Student: The target is a DUF6894 domain-containing protein from Sphingomonadales: MADTYPPRSYYFHVRNGQGLIRDEEGQMVSPDKSIRQIAIEGARSVMAADVLEGFLDLSGQIEVDDDRHATILTVRFDEAIVMK

The starting antibody Fv is: VH: QVQLVESGGGVVKPGGSLRVSCVVSGFPTFFNALHWVRQAPGKGLEWVSSISSLGDDTNYAESVKGRFTISRDNAKNSLYLQMNSLRAEDTAVYYCARRQNAGSSDAFKDPWGQGTLVTVSS VL: QAVVTQPPSVSGAPGQRVIISCTGSGSNIGAGSAVHWYQQLPGTAPKLLIYGNSYRPSGVPDRFSGSKSGTSASLAITGLQAEDEADYYCQSADSSGNAVFGGGTKLTVL

Tutor: All the structures and outcomes here come from computation, and none from measurement.

Student: Numbering sequentially along each chain, the first candidate changes heavy Pro28 to Thr and heavy Arg98 to Pro. What do the old residues touch?

Tutor: Pro28, in CDR-H1, rests on target Asp23, and Arg98, in CDR-H3, forms a salt bridge with target Glu25. This candidate is expected to be a much weaker binder, with no reliable placement on the target. Proline cannot replace that charge pair, though either swap could be responsible.

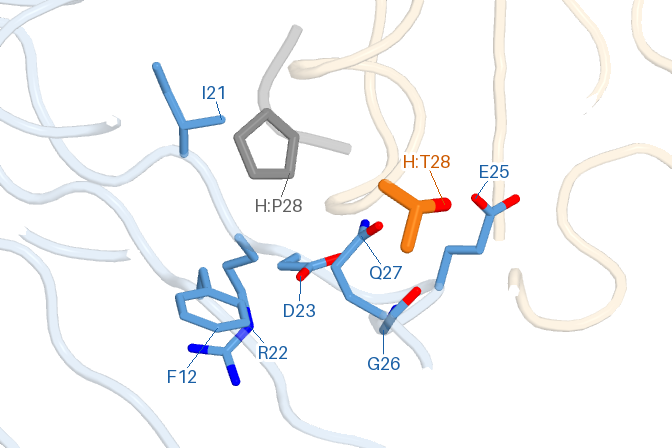
Heavy Pro28 to Thr, overlaid on the parent pose near target Asp23, with the old side chain gray, the new orange and target residues blue. Dashes in these pictures mark polar contacts in a single prediction; only those that persist from model to model count as bonds in the text.

Student: What about heavy Pro28 to Arg with heavy Phe31 to Trp?

Tutor: Phe31 lies against target Phe12, Gln27 and Ile38. The pair is predicted to impair binding severely, and the pose is uncertain. Both side chains grow, so crowding is possible.

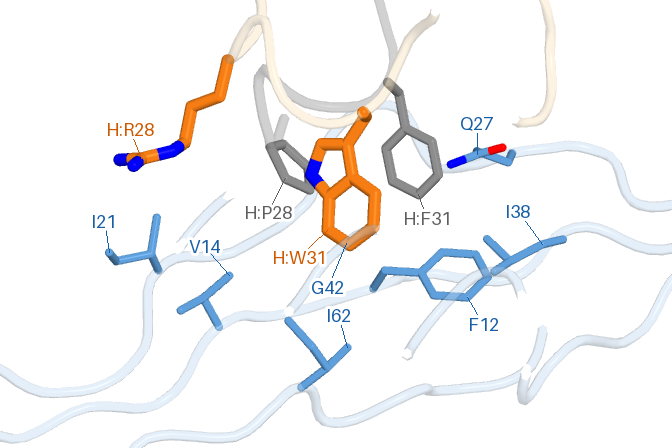
Heavy Phe31 to Trp and Pro28 to Arg, with target Phe12, Gln27 and Ile38.

Student: And heavy Pro28 to Asp with heavy Phe30 to His?

Tutor: Pro28 meets target Asp23, while Phe30 covers target Gly42. A much weaker binder is expected, without a dependable pose. Asp28 might repel Asp23, and histidine may be too polar for Phe30's site.

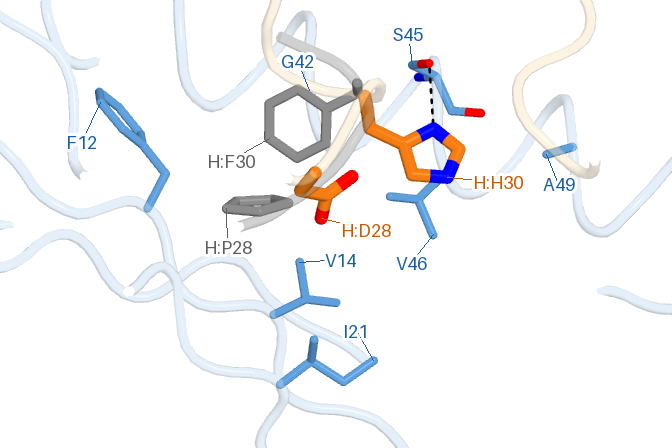
Heavy Phe30 to His and Pro28 to Asp, with target Val14, Ile21 and Gly42.

Student: Suppose heavy Phe30 to Ser accompanies heavy Arg98 to Ile.

Tutor: Those replace the ring on target Gly42 and a charged partner of target Glu25. They are predicted to impair binding greatly. No convincing complex emerges, perhaps because two anchors go together.

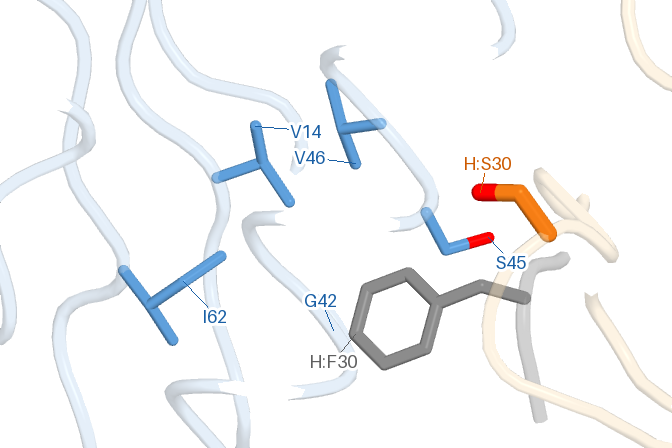
Heavy Phe30 to Ser, with target Val14, Gly42 and Val46.

Student: How about heavy Gly26 to Asp and heavy Phe27 to Tyr?

Tutor: Gly26 makes backbone hydrogen bonds with target Glu24 and Glu25. Phe27 makes one with target Arg22 and leans on Glu25. Expect a far weaker binder, whose position is unresolved. Adding an acid beside two glutamates is a plausible cause.

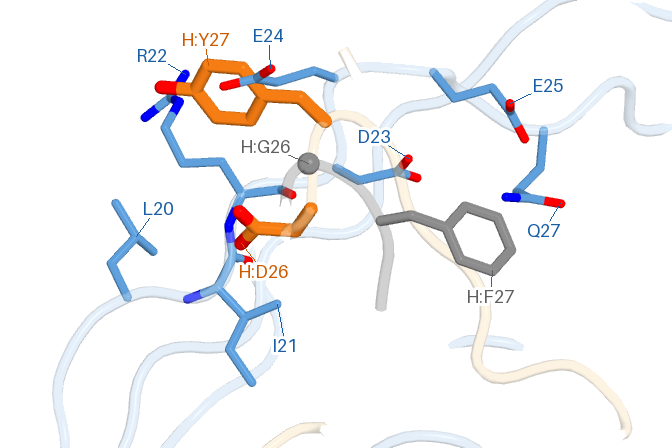
Heavy Phe27 to Tyr and Gly26 to Asp, overlaid on the parent pose beside target Arg22, Glu24 and Glu25.

Student: What happens with heavy Phe30 to Leu and heavy Phe31 to Thr?

Tutor: These rings cover target Gly42, Phe12, Gln27 and Ile38. Replacing both is predicted to impair binding sharply. The pose cannot be trusted, but the smaller side chains may leave too little nonpolar contact.

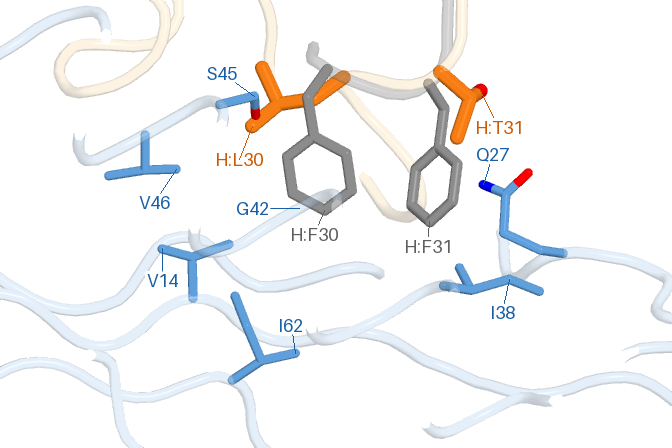
Heavy Phe31 to Thr and Phe30 to Leu, overlaid on the parent pose near target Gln27, Ile38 and Gly42.

Student: Take heavy Phe27 to Arg with heavy Arg99 to Glu.

Tutor: Phe27 touches target Arg22 and Glu25, while Arg99 has no lasting contact. This candidate is expected to be a stronger binder and becomes the parent sequence. Arg27 keeps the backbone bond to Arg22, forms salt bridges with target Asp23 and Glu25, and hydrogen-bonds to target Gln27 and the backbone of target Gly26. Heavy Pro28 also gains target Val14 and Ile21. A positive charge probably suits this acidic loop, although Glu99 could help indirectly.

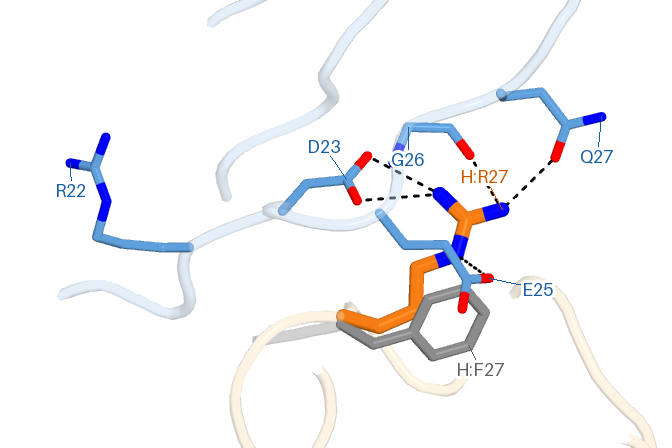
Heavy Phe27 to Arg, with target Arg22, Asp23, Glu25 and Gln27.

Student: What follows from heavy Phe30 to Leu and heavy Leu54 to Phe?

Tutor: Phe30 now spans target Val14, Gly42 and Val46, and Leu54, in CDR-H2, touches target Ser45. The expected result is a much weaker binder. Leu30 reaches only Gly42, Phe54 stays on Ser45, and heavy Lys109 loses its salt bridge to target Glu25. Leucine may underfill the ring's site.

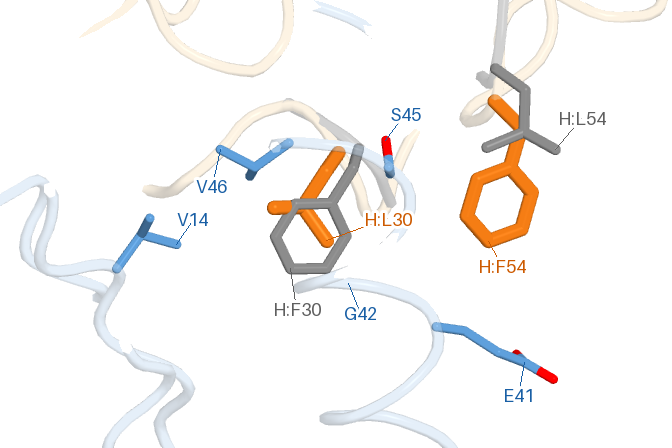
Heavy Phe30 to Leu and Leu54 to Phe, with target Val14, Gly42, Ser45 and Val46.

Student: And heavy Arg27 to Thr with heavy Phe30 to Asn?

Tutor: Arg27 grips the target's acidic loop, and Phe30 sits on the Val14, Gly42 and Val46 patch. The swaps are predicted to impair binding heavily. The antibody shifts, Thr27 only grazes target Asp23, and Asn30 makes a backbone hydrogen bond with target Ser45. Short polar residues apparently cannot replace both charge pairing and nonpolar packing.

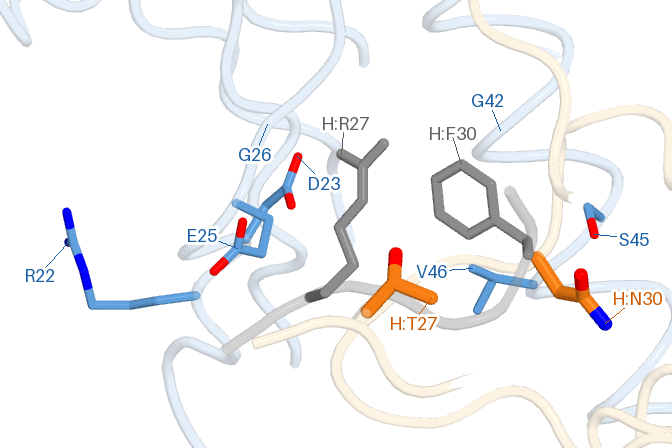
Heavy Arg27 to Thr and Phe30 to Asn, with target Asp23, Glu25, Gly42 and Ser45.

Student: Consider heavy Arg27 to Met, Pro28 to Leu and Leu54 to Ile.

Tutor: Arg27 pairs with target Asp23 and Glu25, Pro28 touches target Val14, Ile21 and Asp23, and Leu54 meets target Ser45. This should be a far weaker binder, according to the prediction. Leu28 finds target Phe12, Val14 and Ile21, but Met27 merely brushes the loop and Ile54 loses contact. Methionine offers length without charge, which may explain part of the loss.

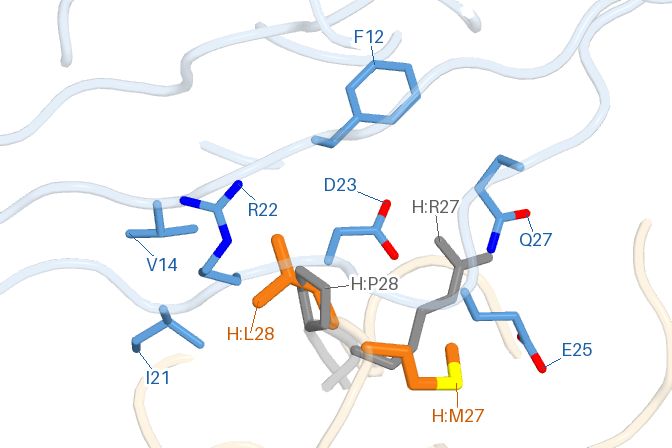
Heavy Arg27 to Met and Pro28 to Leu, with target Phe12, Ile21, Asp23 and Glu25.

Student: What of heavy Gly26 to Asn and heavy Ser104 to Asp?

Tutor: Gly26 bonds to the backbone of target Glu24 and Glu25, and Ser104 has no steady partner. These swaps are predicted to improve binding, so both enter the parent sequence. Asn26 keeps the backbone bond only to Glu24 and also packs against it, while Asp104 makes no steady contact. That packing may help, but heavy Phe30 loses target Val14, so the contacts give no clear explanation.

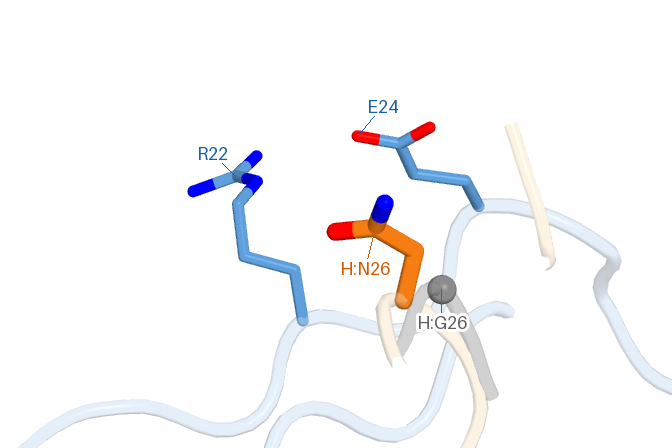
Heavy Gly26 to Asn, with target Arg22 and Glu24.

Student: How do heavy Asn32 to Lys and light Ala93 to Leu fare?

Tutor: Neither old residue consistently touches the target. The candidate is expected to be a much weaker binder. The new residues make no steady contact either, yet hydrogen bonds disappear from heavy Arg27 to target Gly26 and from heavy Asn101 to target Gln27. The larger side chains may disturb neighboring loops.

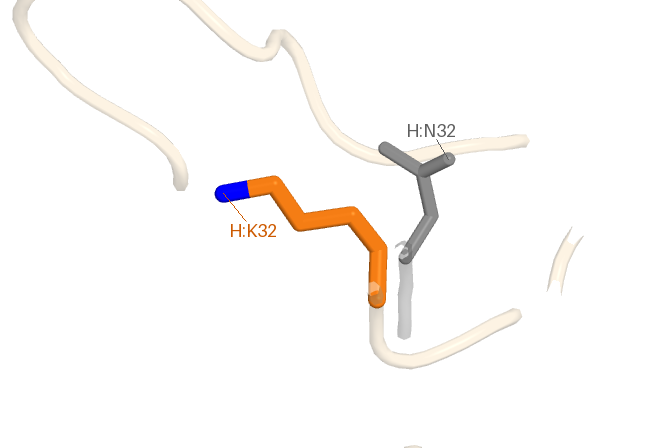
Heavy Asn32 to Lys, with no target residue near enough to draw.

Student: And heavy Asn26 to Thr with heavy Arg27 to His?

Tutor: Asn26 holds target Glu24, and Arg27 pairs with target Asp23 and Glu25. This combination is predicted to impair binding. Thr26 bonds to the backbone of both glutamates, and His27 hydrogen-bonds to Asp23 and rests on Glu25, but its salt bridges are gone. Histidine, shorter and mostly neutral, probably substitutes poorly.

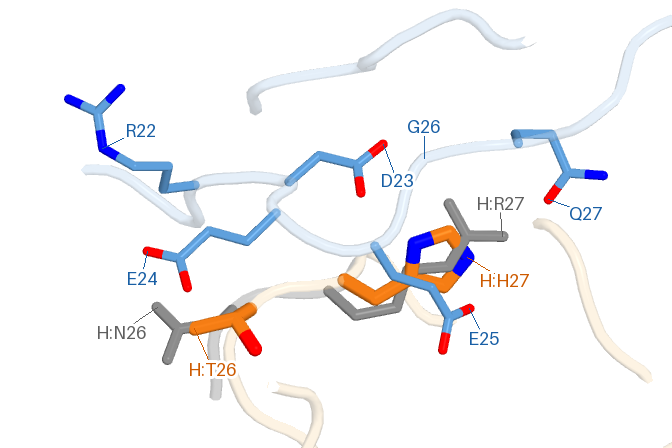
Heavy Arg27 to His and Asn26 to Thr, with target Asp23, Glu24 and Glu25.

Student: What about heavy Phe31 to Leu, Arg98 to Tyr and Lys109 to His?

Tutor: Phe31 contacts target Phe12, Gln27 and Ile38, while Arg98 and Lys109 both form salt bridges with target Glu25. A stronger binder is expected, and all three swaps join the parent sequence. Leu31 keeps only Phe12, Tyr98 and His109 each hydrogen-bond to and pack against Glu25, and heavy Phe30 regains target Val14. Polar rings may suit Glu25 by combining bonding with packing, though no swap is tested alone.

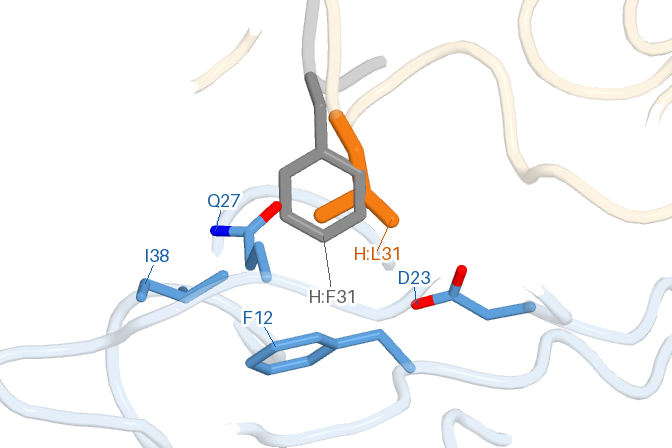
Heavy Phe31 to Leu, with target Phe12, Gln27 and Ile38.

Student: And heavy Arg27 to Tyr with heavy His109 to Arg?

Tutor: Arg27 has a salt bridge to target Asp23 and hydrogen bonds to target Gly26 and Gln27, while His109 bonds to target Glu25. The swaps are predicted to impair binding markedly. Tyr27 retains only the backbone bond to target Arg22 and packing on Glu25. Arg109 forms a salt bridge with Glu25, which seemingly cannot make up for Arg27's lost contacts.

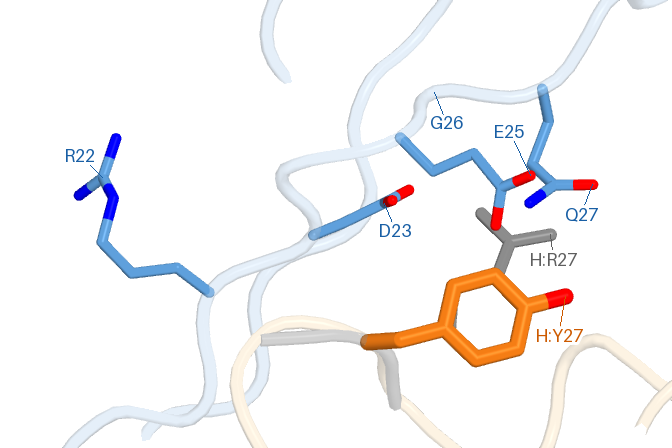
Heavy Arg27 to Tyr, with target Arg22, Asp23, Glu25 and Gln27.

Student: Which design comes out best?

Tutor: The one carrying heavy Asn26, Arg27, Leu31, Tyr98, Glu99, Asp104 and His109, expected to be a much stronger binder than the starting antibody: VH: QVQLVESGGGVVKPGGSLRVSCVVSNRPTFLNALHWVRQAPGKGLEWVSSISSLGDDTNYAESVKGRFTISRDNAKNSLYLQMNSLRAEDTAVYYCAYEQNAGDSDAFHDPWGQGTLVTVSS VL: QAVVTQPPSVSGAPGQRVIISCTGSGSNIGAGSAVHWYQQLPGTAPKLLIYGNSYRPSGVPDRFSGSKSGTSASLAITGLQAEDEADYYCQSADSSGNAVFGGGTKLTVL

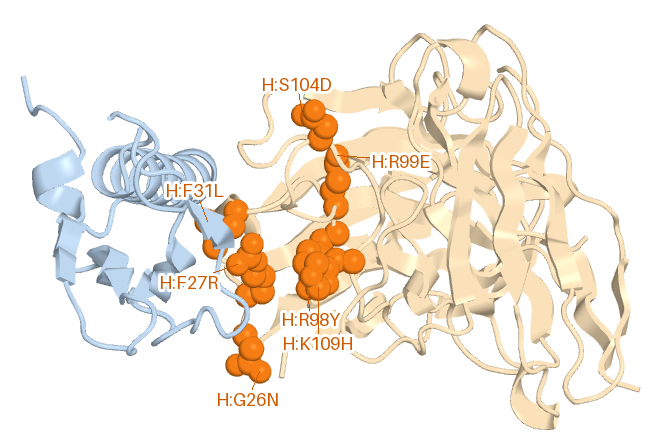
The final complex, with the target pale blue, the binder pale orange and side chains that differ from the start as orange spheres.

Student: So what does this target want?

Tutor: The predictions favor a heavy chain that holds the target's Arg22 to Gln27 stretch. That means Asn26 bonding to the backbone of target Glu24, a long, positive Arg27 reaching target Asp23, and hydrogen-bonding rings at heavy 98 and 109 against target Glu25. Alongside, they favor nonpolar packing: heavy Pro28 on target Val14 and Ile21, heavy Phe30 on target Val14, Gly42 and Ile62, and heavy Leu31 on target Phe12.

They argue against replacing heavy Arg27, Pro28 or Phe30, putting acids at heavy 26 or 28, and enlarging heavy 32 and light 93 together. Since every candidate combines swaps, each single-position preference remains an inference.